Engineer: Which surface does the binder cover on this peptidase M24 domain-containing protein from an Atribacteria bacterium?

Target: MVVTCAERYGLIVNLSRLVHFGEIAEELMDKLRAVAKVDASFITNTRPGKKVVDIFQEGIRTYGEVGYPGEWKLHHQGGATGYEARDYIATSKINEVVQPNQAFAWNPSIKGVKSEDTIIVNETENEIITDDPEWPKVEVEYNGEKISRPGILVEG

Starting minibinder: MFNLREQFRKLPKDITKDSLVKLVDEIIEERGFDLSESSFEVEIRKSGGGVLVQITLRLIPRRRR

The predicted pose of the binder on its target:
């Protein structure tokens, strides 16, 4: 089931999707899995009471873990969303704490791929309000948990 | 519902700006977003034996009273 976030919450919604025409290279899929793991670290750690700077720093560590330790410097990583595309951007100096019912859009990137959805931070779990259950997914493991992120739709 | 897969299957291999704009406009209107204020970015790159298309959507709600 998909609910438009505009009607439910009155929020600006951000997402990115990738479509590949023709035969896809394994190197691109490796990059996709890497960026998906960075995204999973952001989403998983975006829980009420967590300091946004700590979430940001864990994302940076995860970039290094997946083999792209400097890539985070080339773009912002996302942040809280509201009536603007971002109410704030996460940085190494951000002084914000995640609030219940807050919306976030993280958008980590590695050259040629991006992972971005909008989430609502519910009290007990995050809801990915831009999820499409029929979109192809990649599965990554973060802290022992298997997490699915949008993959690349491959067309003929 | 964000079931974009079937709509993206309509894209031709020779992607044009007009076909992308039309597809995204249909998605925005069908999902209840504001067509005049919502936007998208498209990045098209050579990739492997073909083409990679990255579409980023910024969907702005219709104003309600």
């Amino acid at each position: 089931m998909v609910v438009t976030c505009a009607e439910r919450y009155g929020l600006i919604v951000n997402l990115s999707r990738l479509v590949h025409f023709g035969e896809i290279a394994e190197e691109l899929m490796d990059k996709l899995r890497a960026v998906a793991k960075v995204d999973a670290s952001f989403i998983t750690n975006t829980r009420p009471g967590k300091k946004v700077v700590d979430i940001f720093q864990e994302g940076i560590r995860t970039y290094g873990e997946v083999g792209y330790p400097g890539e985070w410097k080339l773009h912002h990583q996302g942040g809280a969303t509201g009536y603007e595309a971002r109410d704030y951007i996460a940085t190494s100096k951000i002084n914000e704490v995640v609030q219940p019912n807050q919306a976030f859009a993280w958008n980590p990137s590695i050259k040629g791929v991006k992972s971005e959805d909008t989430i609502i931070v519910n009290e007990t779990e995050n809801e990915i309000i831009t999820d499409d259950p029929e979109w192809p997914k990649v599965e990554v493991e973060y802290n022992g948990e298997k997490i699915s992120r949008p993959g690349i739709l491959v067309e003929g | 519902m964000f079931n974009l897969r079937e709509q993206f299957r309509k894209l031709p291999k020779d992607i044009t700006k007009d076909s992308l704009v039309k597809l995204v406009d249909e998605i925005i209107e069908e999902r209840g977003f504001d067509l005049s204020e919502s936007s998208f970015e498209v990045e098209i790159r050579k990739s492997g034996g073909g083409v990679l298309v990255q579409i980023t959507l910024r969907l702005i709600p219709r104003r309600r009273r």

Analyst: It covers an exposed strand, roughly target V13 to F21, and the neighboring loops. The binder's second strand pairs with it through backbone hydrogen bonds, while its N-terminal loop and first helix lie near target W135 and L153. All structures and outcomes here are computed, and none has been measured.

Engineer: What does mutating the binder to R9E/L11V/P61E do?

Analyst: Predicted binding is about the same. Helix residue 9 loses its salt bridge to target E155, loop residue 11 leaves target F21, and E61 gives up proline's packing on target A6, G10 and L11. Small gains elsewhere may compensate. The starting design stays.

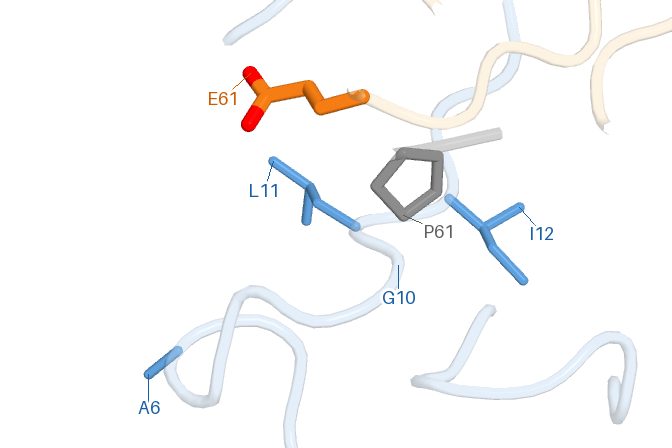
P61E beside target A6, G10, L11 and I12, with the old side chain gray, the new one orange and target residues blue. Here and below, any dashes link polar atoms that lie close in one sampled model; only those that persist from model to model count as bonds in the text.

Engineer: And R9M/T56P?

Analyst: Again, no real change is predicted. M9 touches target E155 without a salt bridge, and P56, in the pairing strand, loses the hydrogen bond to target S16. Binder Q54 gains bonds to the target backbone, perhaps offsetting that.

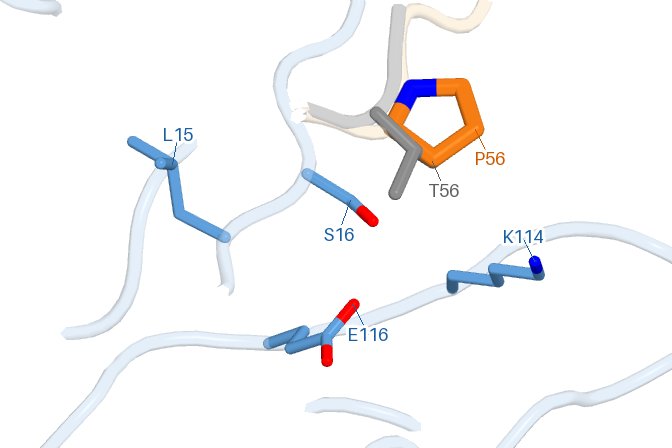
T56P with target L15, S16, K114 and E116.

Engineer: What about R58S, in that strand?

Analyst: It is predicted to bind about as well. Serine trades arginine's packing on target I12 and A85 for a hydrogen bond to target N14, so a long side chain seems optional here.

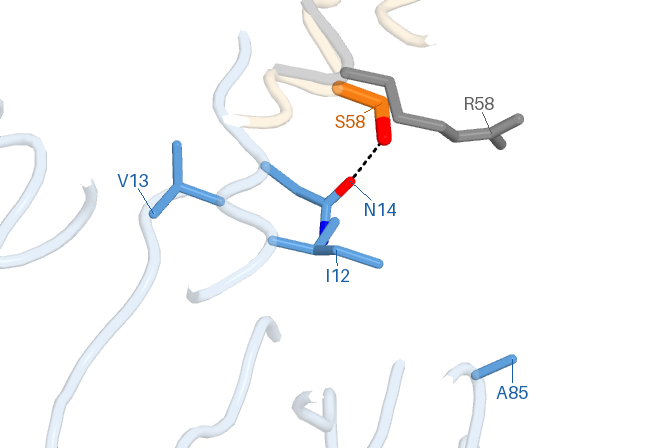
R58S with target I12, V13, N14 and A85.

Engineer: How does K17R/V53I fare?

Analyst: It is predicted to bind better and becomes the best design so far. Residue 17, in the second helix, has no lasting target contact either way. I53 keeps valine's backbone pairing with target V19 and packing on target F21. Its extra carbon may fit that greasy patch better, but the contacts don't explain the gain or separate the mutations.

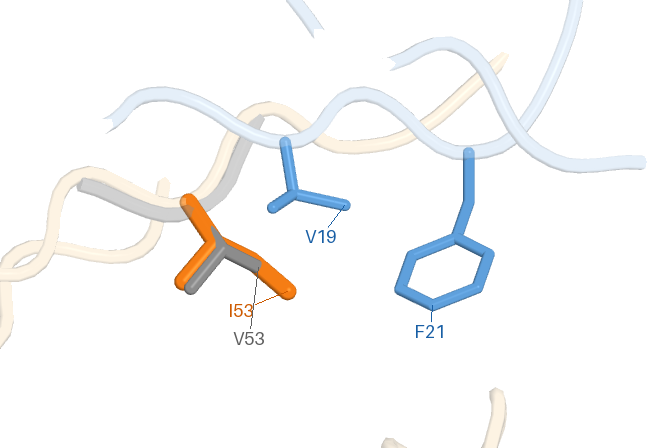
V53I with target V19 and F21.

Engineer: From there, P12A/I53K/Q54N?

Analyst: Predicted binding is far worse, and no reliable bound arrangement emerges. Previously, loop residue P12 grazed target F21, I53 rested against it, and Q54 lay on target L18 and K114. A charged lysine on the hydrophobic patch is a plausible cause, though the other mutations could contribute.

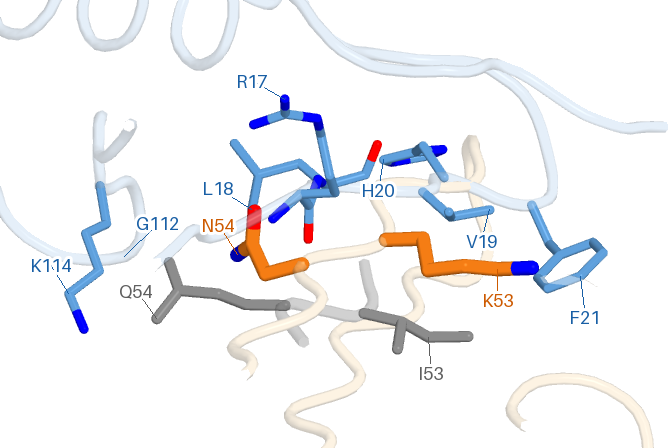
Q54N and I53K, laid onto the earlier design's pose, with target R17 through F21, G112 and K114.

Engineer: What happens with R5Y, in the first helix?

Analyst: This mutation is predicted to bind better, and it carries forward. Tyrosine keeps the backbone hydrogen bond to target D132 and the packing on target E134 and L153. It loses a bond to the E134 backbone but reaches target W135 and P136. A flat aromatic ring probably suits those nonpolar neighbors better than arginine does.

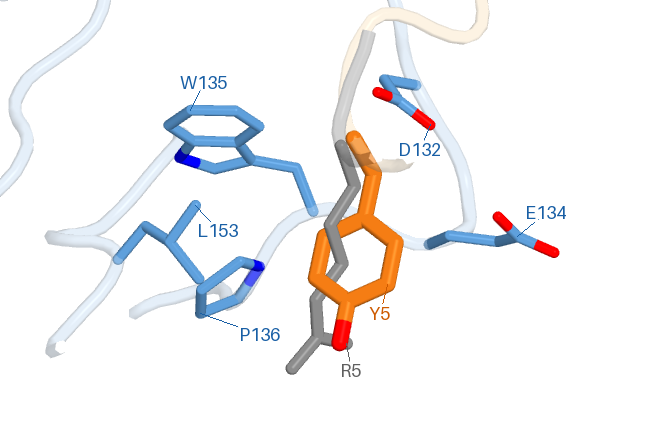
R5Y with target D132, E134, W135, P136 and L153.

Engineer: Then V51T, at the start of the pairing strand?

Analyst: The prediction is essentially unchanged, so valine stays. The more polar threonine stops packing on target F21 but retains the backbone pairing, which may be what matters here.

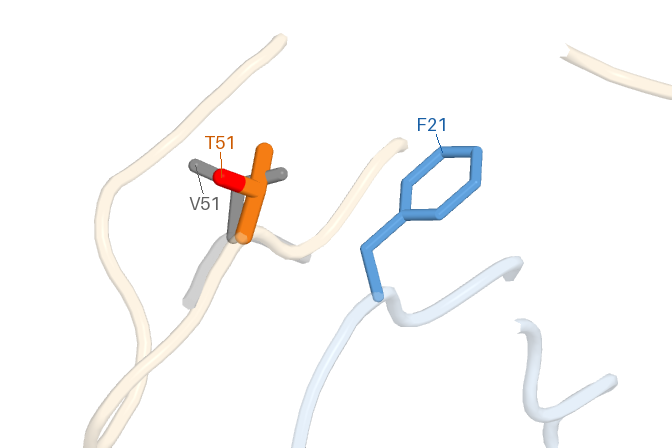
V51T with target F21.

Engineer: And G49R/V51N?

Analyst: That also leaves predicted binding level. N51 likewise keeps only the backbone pairing with target F21, and loop residue 49 loses its backbone bond to target E23. This end of the strand seems forgiving.

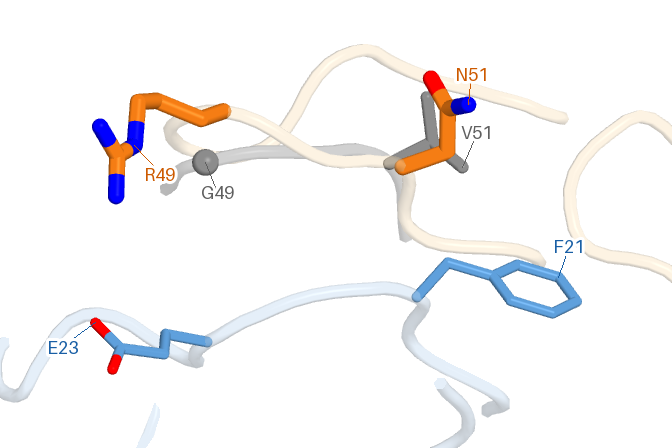
V51N and G49R with target F21 and E23.

Engineer: What comes of R9K/R58E?

Analyst: Binding is expected to be similar. Lysine, like arginine, only brushes target L153 and E155. Residue 58 reverses charge and shifts from target A85 to I12, suggesting that it needs no positive charge.

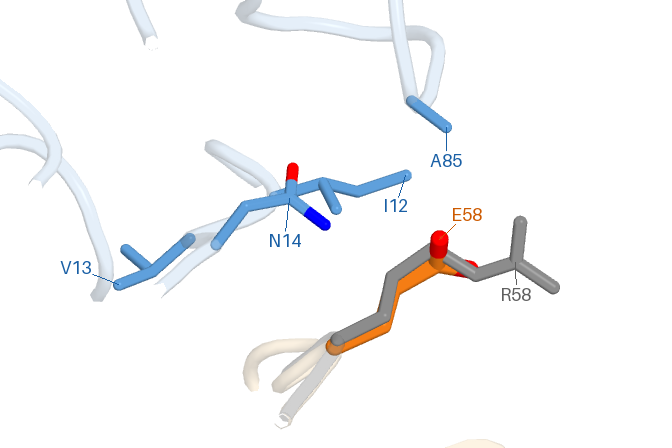
R58E with target I12, V13, N14 and A85.

Engineer: And R9K/Q54I?

Analyst: The predictions rate it about even with the best design so far. K9 settles on target L153, while I54 keeps glutamine's contact with target L18 but loses K114. The extra hydrophobicity brings no evident benefit.

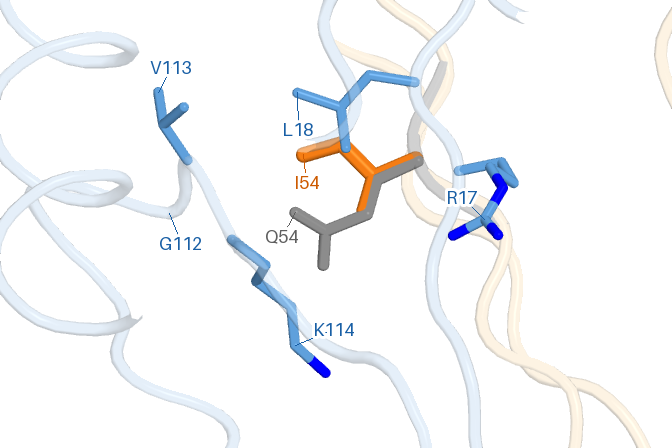
Q54I with target R17, L18, G112, V113 and K114.

Engineer: How about S47F/T56L?

Analyst: This pair is predicted to bind worse. In the loop before the pairing strand, S47 hydrogen-bonds to target H20; phenylalanine loses that and leans on target L28. L56 replaces hydrogen bonds to target S16 and K114 with packing on K114. Since an earlier step tolerated proline at 56, losing the serine is the likelier cause.

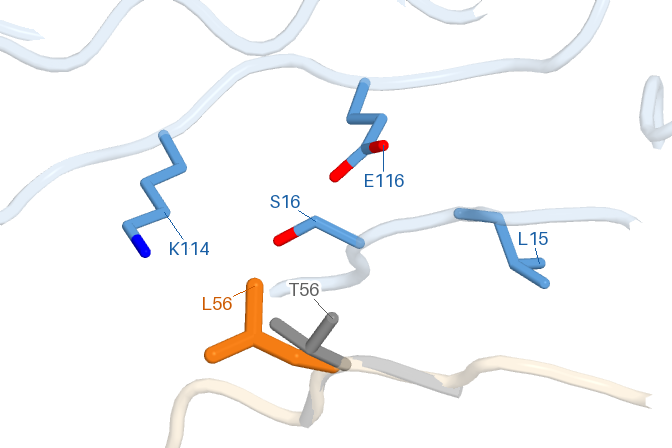
T56L with target L15, S16, K114 and E116.

Engineer: What does I53L do alone?

Analyst: Little changes in predicted binding. Leucine keeps the backbone pairing and packs on target V19 instead of F21, so the patch apparently accepts more than one aliphatic shape. Isoleucine stays.

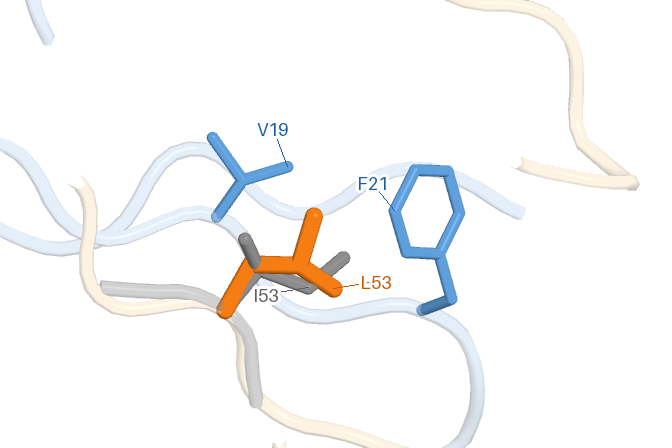
I53L with target V19 and F21.

Engineer: And F2Y/I53L/L59E?

Analyst: Worse binding is predicted. Near the N-terminus, Y2 keeps its contacts with target L15 and T130 and adds others, including a backbone bond to target D131. L53 retains isoleucine's contacts. E59 stays paired with target V13, but its side chain leaves V13 and L15 to hydrogen-bond with target T4 and A6. Putting a charge in that hydrophobic spot may cost more than the new bonds return, though this step doesn't isolate it.

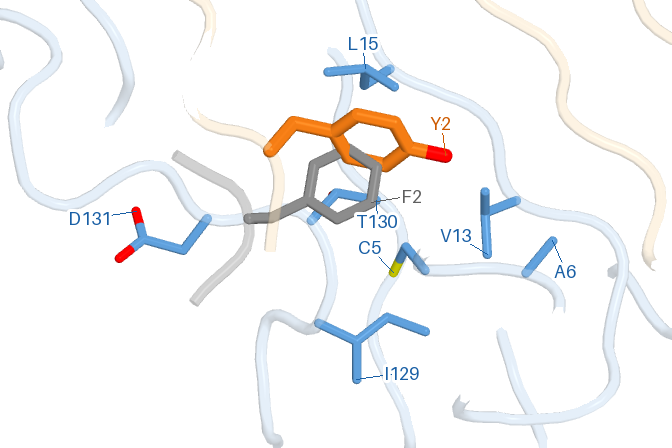
F2Y with target C5, A6, V13, L15, I129, T130 and D131.

Engineer: What about K13M/P61M, both in loops?

Analyst: The design is predicted to bind worse. M13 touches target F21 as lysine does. M61 gains a backbone bond to target L11 but loses proline's packing on target A6 and G10 through I12, and binder F33 also leaves A6. That loosening may matter, but an earlier step tolerated P61E, so the cause is uncertain.

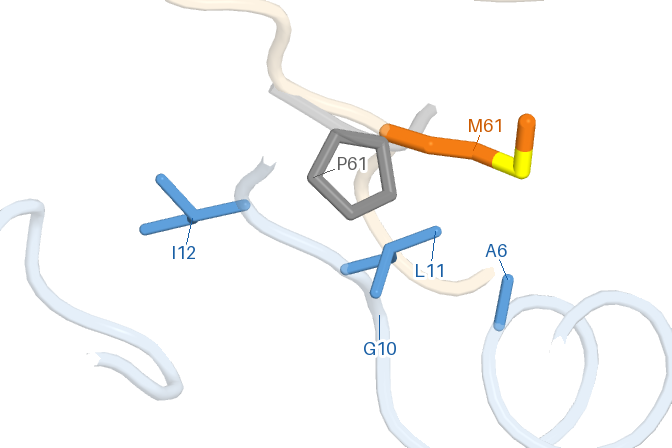
P61M with target A6, G10, L11 and I12.

Engineer: And V51T/I55V/R58E, all in the pairing strand?

Analyst: Together they are predicted to bind better, making this the best design so far. T51 keeps its backbone pairing with target F21 but sheds the packing. V55 stays paired with target R17 and adds a backbone hydrogen bond to target S16, while E58 touches target N14 as well as A85. V51T and R58E made little difference in earlier steps, which hints that the smaller valine lets the strands sit closer, but the gain could need the combination.

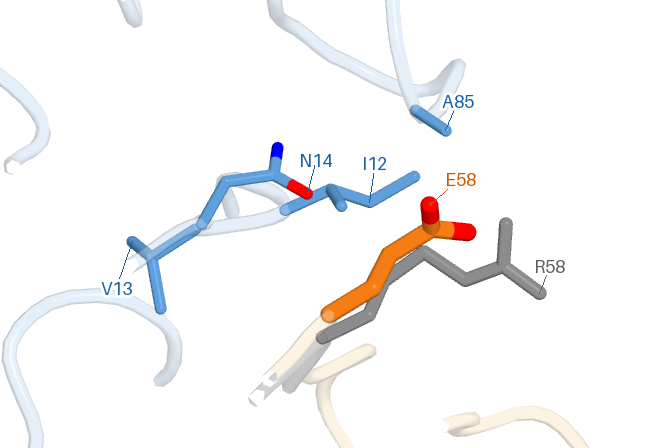
R58E with target I12, V13, N14 and A85.

Engineer: From that design, E6S/K13M/L52P?

Analyst: Predicted binding becomes far worse. S6 removes a like-charge pairing between the first helix and target E134, and M13 still touches target F21. P52 keeps target L18 and L28 and reaches I152, but loses H20. Binder S47 also loses its backbone bond to H20, and binder R45 leaves target G112. Proline may distort the strand here, although K13M appeared in another weakened prediction too.

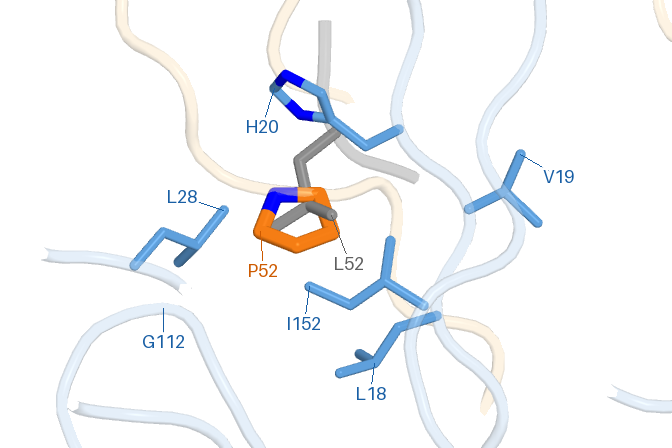
L52P with target L18, V19, H20, L28, G112 and I152.

Engineer: What about G48W/L57T?

Analyst: That pair is predicted to bind far worse. Replacing the loop glycine with tryptophan adds contact with target A25, while binder S47 loses its backbone bond to target H20 and binder G49 its bond to target E23. Strand residue T57 stays paired with target L15 but trades leucine's packing for a hydrogen bond. A strained turn, lost hydrophobic contact, or both could be responsible.

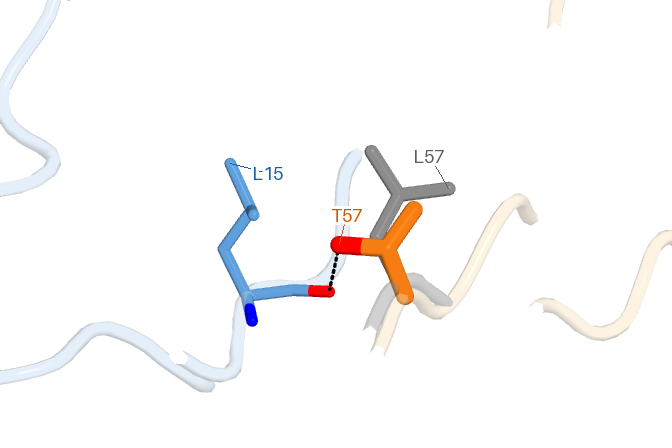
L57T with target L15.

Engineer: Which design comes out best overall?

Analyst: The one carrying R5Y/K17R/V51T/V53I/I55V/R58E. It is predicted to bind far better than the starting design, with a confidently modelled interface.

Final sequence: MFNLYEQFRKLPKDITRDSLVKLVDEIIEERGFDLSESSFEVEIRKSGGGTLIQVTLELIPRRRR

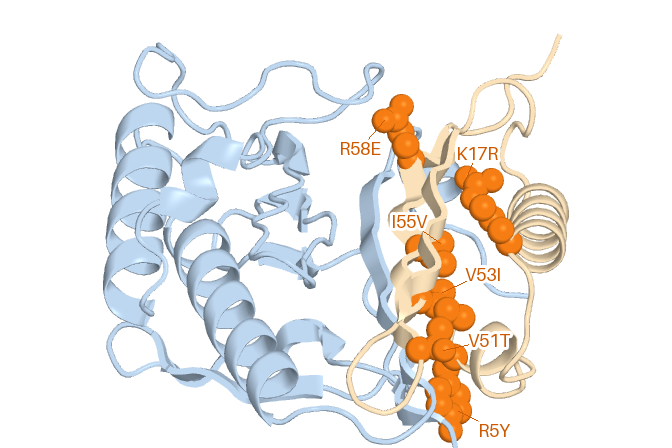
The final complex, with the target pale blue, the binder pale orange and side chains that differ from the start as orange spheres.

Engineer: So what does this target want from a binder?

Analyst: The predictions favor a strand whose backbone pairs with the target's V13 to F21 through binder positions 51, 53, 55, 57 and 59. They favor aliphatic side chains at 53 against target V19 and F21, at 52 against L18 and L28, and at 57 and 59 against L15 and V13, with valine at 55. Binder Y5, the only isolated improvement, supplies an aromatic ring beside target W135, where binder L4 and F8 also pack. Binder S47 and G48 preserve the loop's hold on target H20. Binder positions 9, 51 and 58 accept varied side chains.

The predictions argue against charge at binder positions 53 or 59, a small polar residue at 57, proline at 52, bulky aromatics at 47 or 48, and the K13M/P61M pair. Each warning comes from combined mutations, so the individual blame remains an inference.